# Mutating a nanobody against a Streptomyces nuclear transport factor 2 family protein

The target, a nuclear transport factor 2 family protein from Streptomyces: MTQTTTAVIDRYITLFDRLAHDPAAPEEILALFAPDATVQLFEGQEALVGISALEELYGGFAQGMVDSKHVWTTTKLDDGRIELRWLHASRRVDDRLVALSGVEYVALDADGLITSLDNRMVTSDSRL

The starting nanobody, numbered sequentially along the chain: QVQLVESGGGSVQAGGSLRLSCAASGQSLATLQVGWFRQAPGKEREGVAALIPLLSNTYYADSVKGRFTVSLDNAKNTVYLQMNSLKPEDTALYYCAAGRMGLRISIDSKKFKYWGQGTQVTVSA

Folding the sequences together gives this model.
């Protein structure tokens, strides 16, 4: 659970940034998820459930970004989840710069597949 | 809580242009969905344009495609509606609205929790 957990999160973020340039990235990122995995993009938003919804999500990111860069750290929590603190800067297809940050809680199953990603405290830089 | 304030409405002759602005406070529009709606006297409110900034998805009603453009300025937390080639049938009270984002653009007004007070656009022949 220890080294494999960190590797999956690192691969997830690396693949996320590749969504901007690499047409293979959407399929590769989906392969990190369990079949009924959930993603909550923001606190209070209804979670997306299952591979079909996640394909639409990451496909949407891929279509909308022309550059993407993360910096992140991880902390293992006592309940077995990983706390992921992240910064994300992107340039969008309409030339907007978007800088976001947040905290993401990641759960994995016994095979190392992501079962949930829950974002908290998502904040955007209002100066860009 | 999000407060939305529209501006930029006014009177213009057919063929002219206007840019509506909607300044938001309380929460960044970059993490929401944002839309423009309009209501002419005696008619139902209709969705005109919408944007999911995080996904860069946009929607335009068929009646305004190619003439109207929605955009966001993150630094000013402001969404714009650039309206070109205006027609008398574009005359309406225009509302800015924001709500929780989904994966697809929604023009269902029930999906928008926050609303501005509206700004009048009048297009004369």
């Amino acid at each position: 659970m220890t080294q494999t957990t960190t590797a999956v999160i690192d691969r997830y973020i690396t693949l996320f940034d590749r969504l901007a340039h690499d047409p293979a990235a959407p399929e590769e990122i989906l392969a990190l998820f369990a079949p009924d995995a959930t993603v909550q993009l923001f606190e209070g938003q209804e979670a997306l459930v299952g591979i079909s919804a996640l394909e639409e999500l990451y496909g949407g990111f891929a279509q909308g970004m022309v550059d993407s860069k993360h910096v992140w750290t991880t902390t293992k929590l006592d309940d077995g989840r990983i706390e992921l603190r992240w910064l994300h800067a992107s340039r969008r297809v309409d030339d907007r710069l978007v800088a976001l940050s947040g905290v993401e809680y990641v759960a994995l199953d016994a095979d190392g597949l992501i079962t949930s990603l829950d974002n908290r405290m998502v904040t955007s830089d209002s100066r860009l | 809580q999000v407060q939305l304030v529209e501006s930029g409405g006014g009177s213009v002759q057919a063929g002219g242009s206007l840019r509506l602005s909607c300044a938001a406070s309380g929460q960044s529009l970059a993490t929401l969905q944002v839309g423009w709606f309009r209501q002419a006297p005696g008619k139902e409110r209709e969705g005109v344009a919408a944007l999911i900034p995080l996904l860069s998805n946009t929607y335009y009603a068929d009646s305004v495609k190619g003439r109207f453009t929605v955009s966001l300025d993150n630094a000013k937390n402001t969404v714009y509606l650039q309206m070109n080639s205006l027609k008398p049938e574009d005359t309406a009270l225009y509302y800015c609205a924001a709500g929780r984002m989904g994966l697809r653009i929604s023009i269902d007004s029930k999906k928008f929790k926050y609303w501005g007070q509206g700004t009048q656009v009048t297009v004369s022949a």

All structures were modelled, and the effects on binding were predicted from those models rather than measured.

## Leucine 103 to aspartate

The thing to know about leucine 103 to aspartate is that it was predicted to weaken the interaction greatly. In the starting design, this CDR3 leucine lay against the target's Leu48, Ala53, Glu56 and Leu57. The mutant could not be placed reliably, but a short carboxylate would presumably suit neither that largely hydrophobic patch nor the negative charge of Glu56. The starting design remained the incumbent.

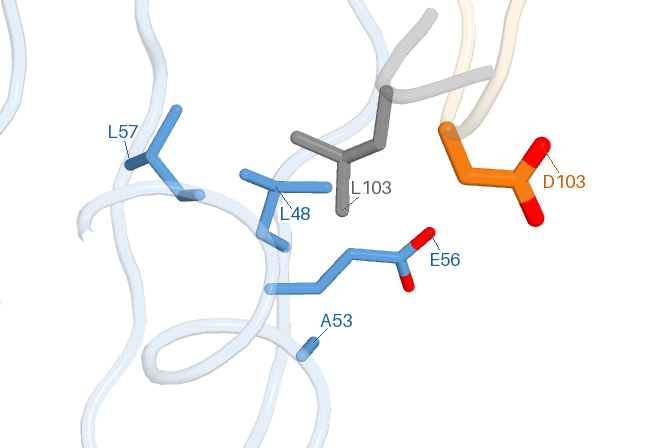
Leucine 103 to aspartate, overlaid on the earlier pose, with the old side chain gray, the new one orange and the target's Leu48, Ala53, Glu56 and Leu57 blue. The close-ups each come from a single predicted structure, whose polar contacts are dashed; the text goes by what most predictions agree on, which may be fewer bonds.

## Alanine 30 to leucine

Binding was evaluated for alanine 30 to leucine, which helped greatly in the prediction, and this mutant became the incumbent. The CDR1 alanine had grazed the target's Ser124, and the leucine only brushed Arg96, Val98 and Leu100. Elsewhere, the binder's framework Leu72 settled against Arg96, while Ala75 left the target's Leu128 and backbone hydrogen bonds from the binder's Pro53 to Arg92 and Met101 to Gln45 disappeared. The nanobody may have reseated itself, but these contacts hardly explain so large a gain.

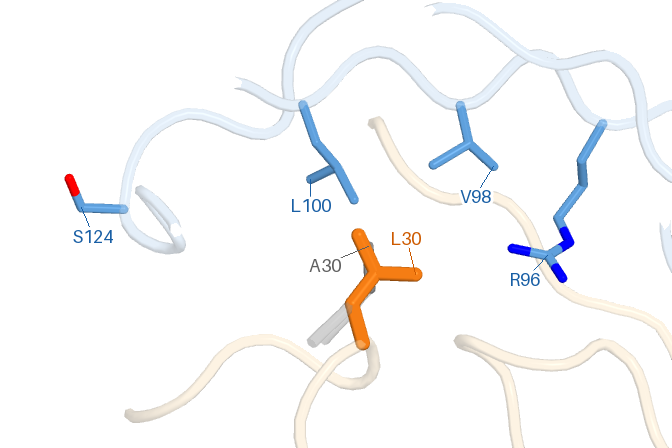
Alanine 30 to leucine, with the target's Arg96, Val98, Leu100 and Ser124.

## Serine 56 to glutamate and arginine 104 to tyrosine

The mutant combining serine 56 to glutamate with arginine 104 to tyrosine was dropped, with much weaker predicted binding than the incumbent. The binder's Ser56, in CDR2, had touched the target's Gly64 and hydrogen-bonded to Arg92 and Arg96. Its Arg104, in CDR3, had formed a salt bridge with the target's Glu56, which tyrosine cannot do. No trustworthy pose emerged, and either mutation could have been responsible.

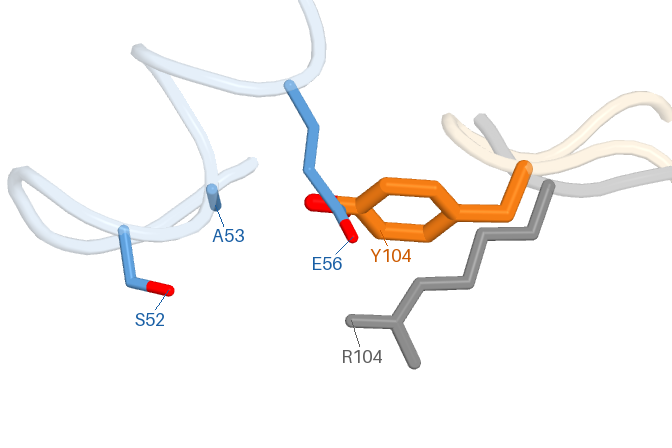
Arginine 104 to tyrosine, overlaid on the earlier pose, with the target's Ser52, Ala53 and Glu56.

## Serine 56 to aspartate

Predicted binding for the serine 56 to aspartate mutant seemed weaker than for the incumbent, and it was set aside. Aspartate turned the serine's hydrogen bonds into salt bridges with the target's Arg92 and Arg96, and the binder's Arg100 and Met101 regained hydrogen bonds to Gly44 and Gln45. However, the carboxylate also sat close to the target's Asp94. That repulsion, together with the cost of stripping water from a charge, probably outweighed the gains.

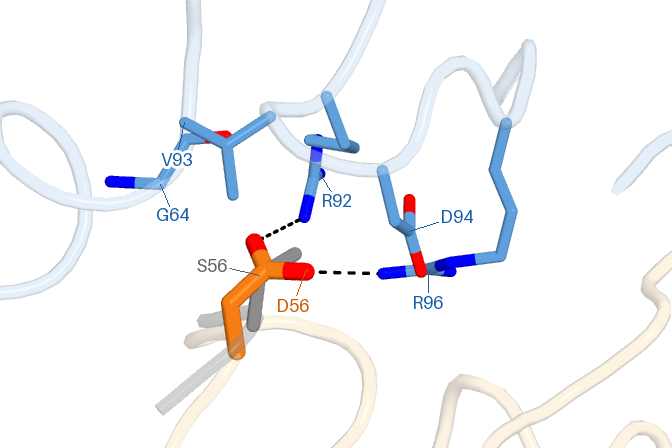
Serine 56 to aspartate, with the target's Gly64, Arg92, Val93, Asp94 and Arg96.

## Proline 53 to glutamate and arginine 104 to tyrosine

Per the model, binding after proline 53 to glutamate and arginine 104 to tyrosine fell far below the incumbent's, so neither was retained. The backbone of Pro53, in CDR2, had hydrogen-bonded to the target's Arg96, and replacing the ring may have loosened the loop. Tyrosine again removed the charge that paired with the target's Glu56. The pose was too uncertain to read, and neither mutation was tested alone.

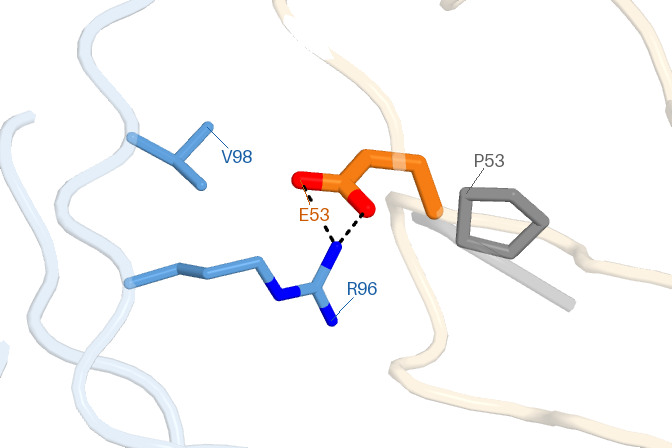
Proline 53 to glutamate, with the target's Arg96 and Val98.

## Threonine 31 to glutamine and methionine 101 to phenylalanine

Threonine 31 to glutamine with methionine 101 to phenylalanine appeared to improve predicted binding, and the pair formed the new incumbent. Both original residues had rested on the target's Phe42. In CDR1, Gln31 kept that contact and added a backbone hydrogen bond to Gln45. In CDR3, Phe101 covered Leu41 as well as Phe42, as a broad aromatic ring is well suited to do. The binder's Leu103 also regained contact with Ala53. The credit could not be divided between the mutations.

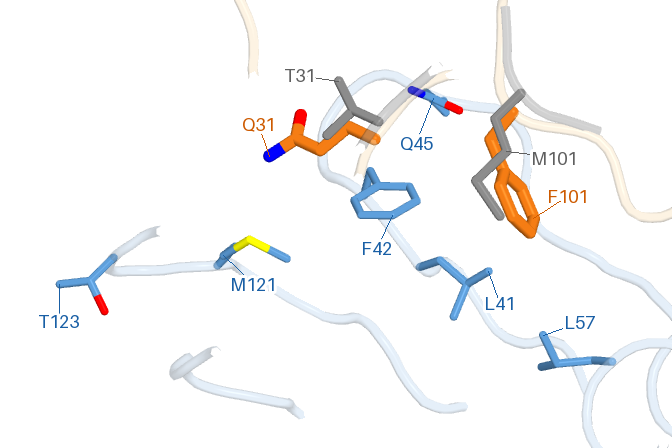
Threonine 31 to glutamine and methionine 101 to phenylalanine, with the target's Leu41, Phe42, Gln45, Leu57, Met121 and Thr123.

## Arginine 100 to leucine

The main point about arginine 100 to leucine is that it left the predicted interaction essentially alone. This CDR3 arginine had only skimmed the target's Glu46, whereas leucine leaned on Gln45. Trading a marginal contact for packing against a polar loop residue evidently mattered little, and the incumbent kept its arginine.

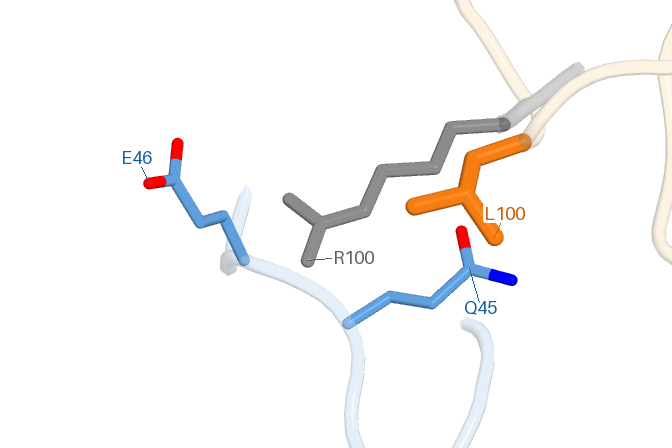
Arginine 100 to leucine, with the target's Gln45 and Glu46.

## Serine 56 to glutamate

Evaluated by itself, serine 56 to glutamate hurt predicted binding badly and was discarded. Like aspartate, glutamate replaced the serine's hydrogen bonds with salt bridges to the target's Arg92 and Arg96 while approaching Asp94. This time the binder's Pro53 also lost its backbone hydrogen bond to Arg96. The longer side chain may have disturbed the loop in addition to bringing like charges together.

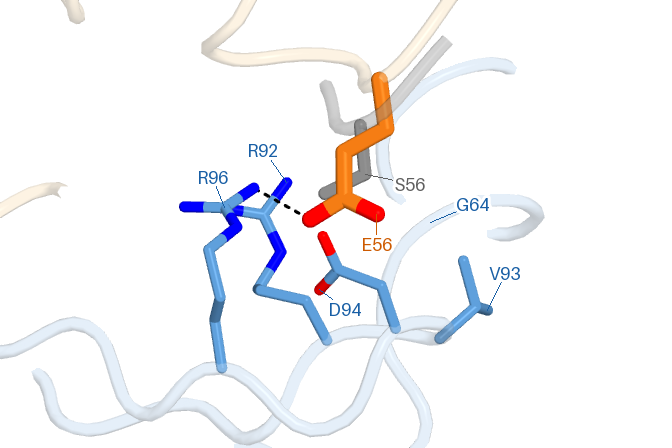
Serine 56 to glutamate, with the target's Gly64, Arg92, Val93, Asp94 and Arg96.

## Glutamine 31 to leucine and phenylalanine 101 to glutamine

The mutant carrying glutamine 31 to leucine and phenylalanine 101 to glutamine was rejected, its predicted binding far worse than the incumbent's. Leu31 stayed on the target's Phe42 and reached Thr123 but lost the backbone hydrogen bond to Gln45. Gln101 made such a bond and still touched Phe42, but gave up Leu41. New packing of the binder's Leu30 on Leu100 and Leu54 on Met121 did not compensate. Putting an amide in place of the ring was a plausible cause, though the pairing left that unproven.

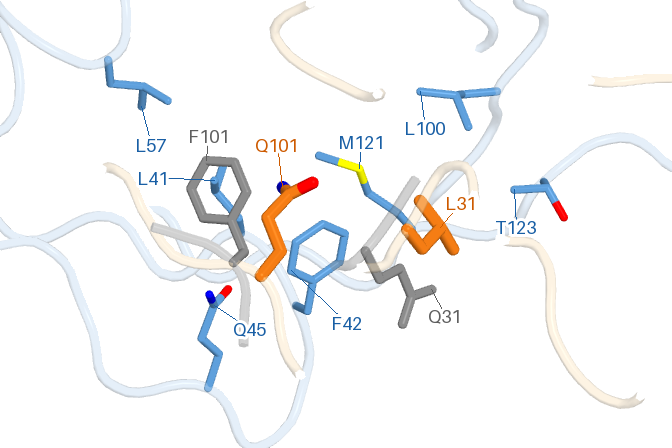
Glutamine 31 to leucine and phenylalanine 101 to glutamine, with the target's Leu41, Phe42, Gln45, Leu100, Met121 and Thr123.

## Leucine 30 to glycine and phenylalanine 101 to asparagine

With leucine 30 to glycine and phenylalanine 101 to asparagine, computed binding seemed far weaker, and the incumbent stood. In the incumbent, Leu30 lay against the target's Val98, and Phe101 against Leu41 and Phe42. The mutant had no dependable pose. Removing hydrophobic bulk from both CDR1 and CDR3 presumably left too little to seat the nanobody, although each mutation's share was unknown.

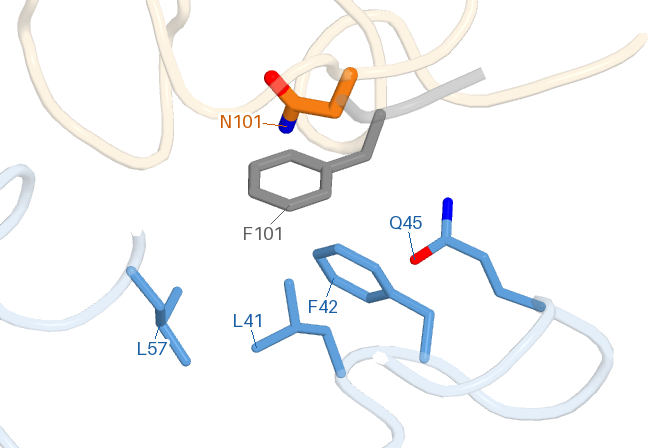
Phenylalanine 101 to asparagine, with the target's Leu41, Phe42, Gln45 and Leu57.

## Glutamine 31 to glutamate

According to the model, glutamine 31 to glutamate moved binding upward, and this mutant took over as incumbent. Glutamate kept the packing on the target's Phe42 and exchanged the backbone hydrogen bond to Gln45 for packing and a hydrogen bond with Thr123. The binder's Ser28 came to rest on Thr123 too. A carboxylate is a good acceptor for a threonine hydroxyl, which may have helped secure CDR1 against this loop.

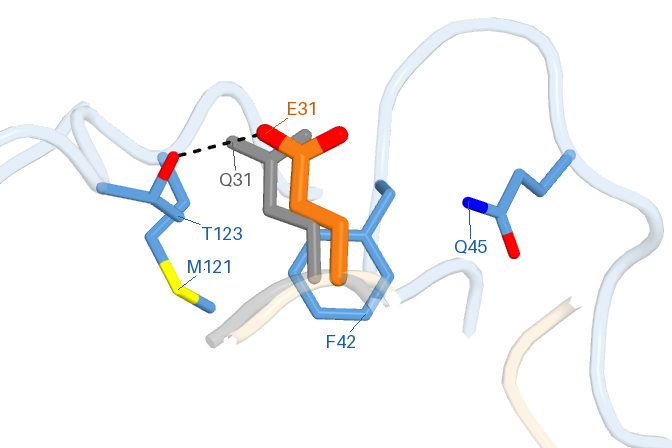
Glutamine 31 to glutamate, with the target's Phe42, Gln45, Met121 and Thr123.

## Serine 56 to valine

Serine 56 to valine appeared to impair modelled binding and was not kept. Valine packed against the target's Gly64 and Val93, but without a hydroxyl it lost the hydrogen bonds to Arg92 and Arg96. Taken with the acidic mutants, this suggested a site that prefers a small, neutral hydrogen-bonding group.

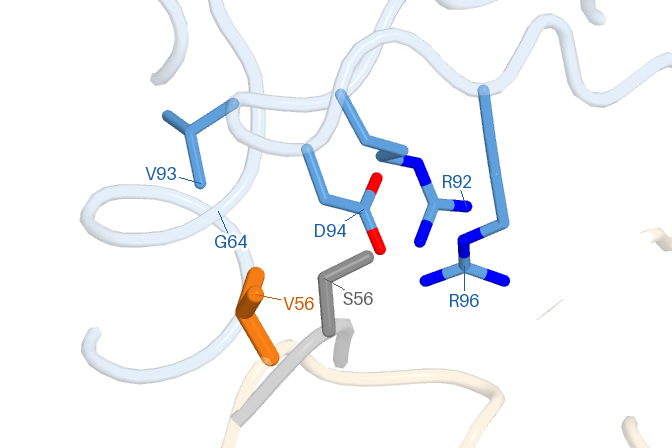
Serine 56 to valine, with the target's Gly64, Arg92, Val93, Asp94 and Arg96.

## Arginine 104 to lysine

What matters about arginine 104 to lysine is that it made no real difference to the predicted interaction. Lysine preserved the salt bridge with the target's Glu56, so the positive charge probably counted for more than the shape of the group carrying it. The incumbent retained arginine.

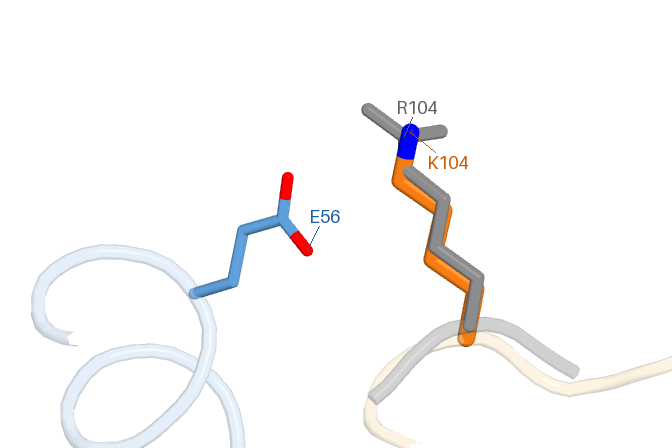
Arginine 104 to lysine, with the target's Glu56.

## Leucine 54 to tyrosine

When leucine 54 to tyrosine was evaluated, it hurt predicted binding, leaving the incumbent in place. Tyrosine kept this CDR2 residue's packing on the target's Phe42 and Phe61 and its backbone hydrogen bond to Arg92, and it added Leu41 and Met121. However, the binder's framework Ala75 lost touch with Leu128. The larger ring may have shifted the nanobody or buried its hydroxyl without a partner, but the contacts did not settle the matter.

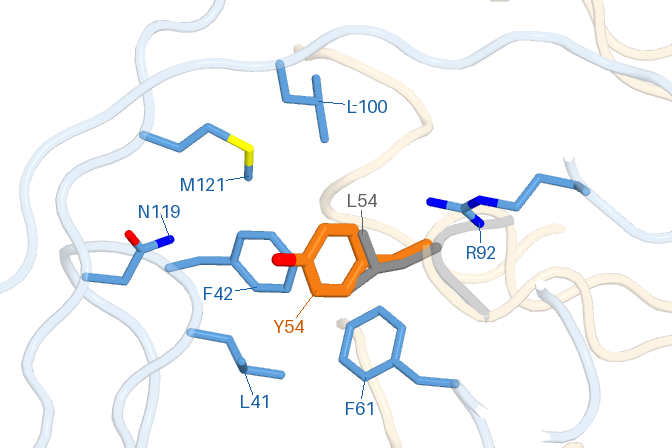
Leucine 54 to tyrosine, with the target's Leu41, Phe42, Phe61, Arg92 and Met121.

## Phenylalanine 101 to leucine

The phenylalanine 101 to leucine mutant was dropped, as it was predicted to bind less well than the incumbent. Leucine still touched the target's Phe42 but no longer reached Leu41, a contact that methionine and glutamine had also lacked. Hydrophobicity alone was apparently insufficient, and the breadth of the ring probably mattered.

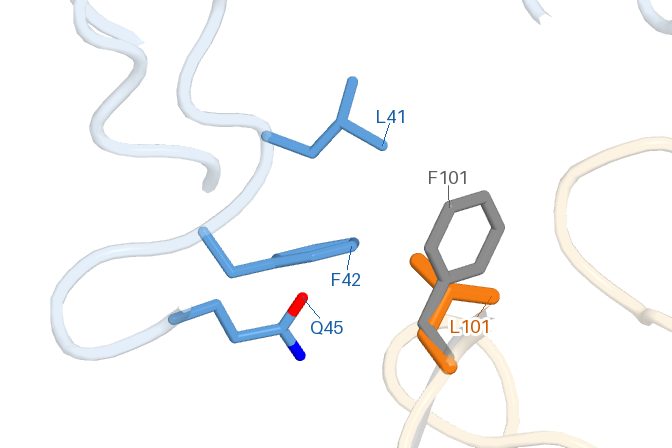
Phenylalanine 101 to leucine, with the target's Leu41, Phe42 and Gln45.

## Leucine 55 to proline

Expected binding for leucine 55 to proline was far below the incumbent's, and the mutation was abandoned. Proline kept the leucine's contacts with the target's Gly60 and Phe61 and even gained a backbone hydrogen bond to Arg92. Yet the binder's Pro53 and Leu54 lost their backbone hydrogen bonds to Arg96 and Arg92, respectively, and Ser28 came off Thr123. Proline's restricted backbone probably bent CDR2 out of register.

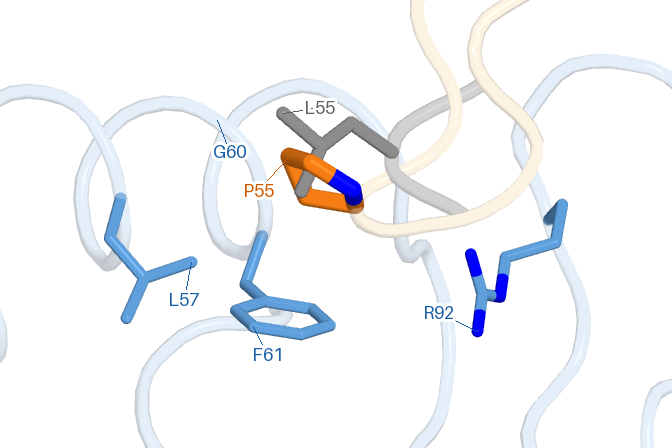
Leucine 55 to proline, with the target's Leu57, Gly60, Phe61 and Arg92.

## Leucine 103 to lysine

In the model, leucine 103 to lysine moved binding downward, so leucine stayed. Lysine still lay along the target's Leu48, Ala53 and Glu56 and formed a salt bridge with Glu56, but it lost Leu57. With aspartate also disfavored, the patch seemed to value hydrophobic coverage above a charge of either sign.

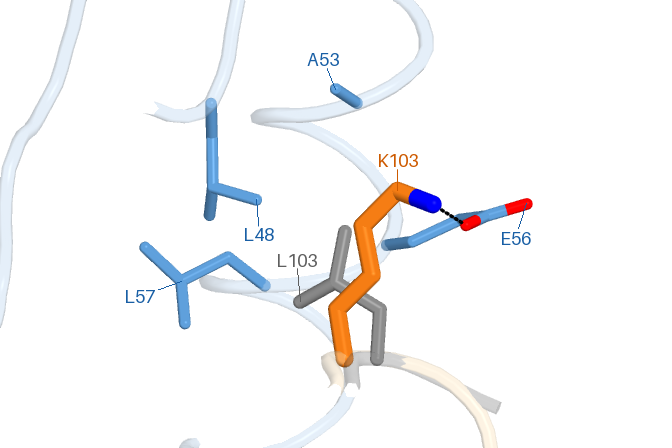
Leucine 103 to lysine, with the target's Leu48, Ala53, Glu56 and Leu57.

## The final design and what the target favors

The best design carried alanine 30 to leucine, threonine 31 to glutamate (by way of glutamine) and methionine 101 to phenylalanine. It was predicted to bind far better than the starting nanobody, with a confidently modelled interface.

Its sequence: QVQLVESGGGSVQAGGSLRLSCAASGQSLLELQVGWFRQAPGKEREGVAALIPLLSNTYYADSVKGRFTVSLDNAKNTVYLQMNSLKPEDTALYYCAAGRFGLRISIDSKKFKYWGQGTQVTVSA

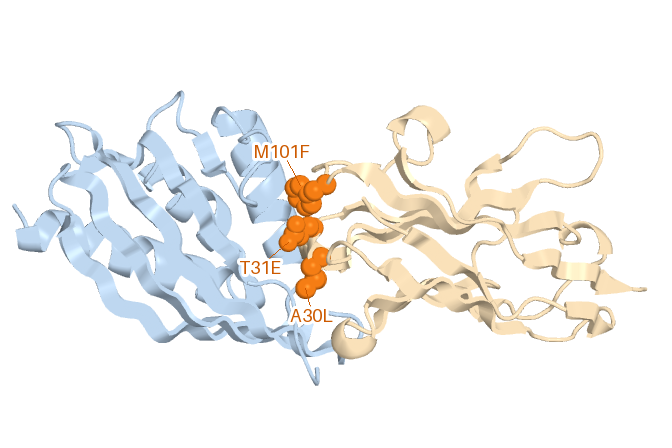
The final complex, with the target pale blue, the binder pale orange and the side chains that differ from the start as orange spheres.

The predictions favored well-fitted hydrophobic side chains on the binder: phenylalanine at 101 over the target's Leu41 and Phe42, leucine at 103 on Leu48, Ala53 and Leu57, and leucines at 54 and 55 around Phe61. In CDR1 they favored leucine at 30, though its contacts varied between models, and glutamate at 31, both finishing against the target's Thr123.

Among polar contacts, they favored serine at binder position 56 and an undisturbed CDR2 backbone facing the target's Arg92 and Arg96. Either arginine or lysine at 104 served against the target's Glu56, and position 100 tolerated leucine. The framework's Leu72, Asn74 and Ala75 also met the target, at Arg96, Leu97, Arg127 and Leu128, but were never varied.

The predictions argued against acids or valine at binder position 56, charge at 103, a smaller side chain at 101, tyrosine at 54 and proline at 55. On this surface, new salt bridges did not appear to repay the cost of lost hydrophobic packing or a nearby like charge.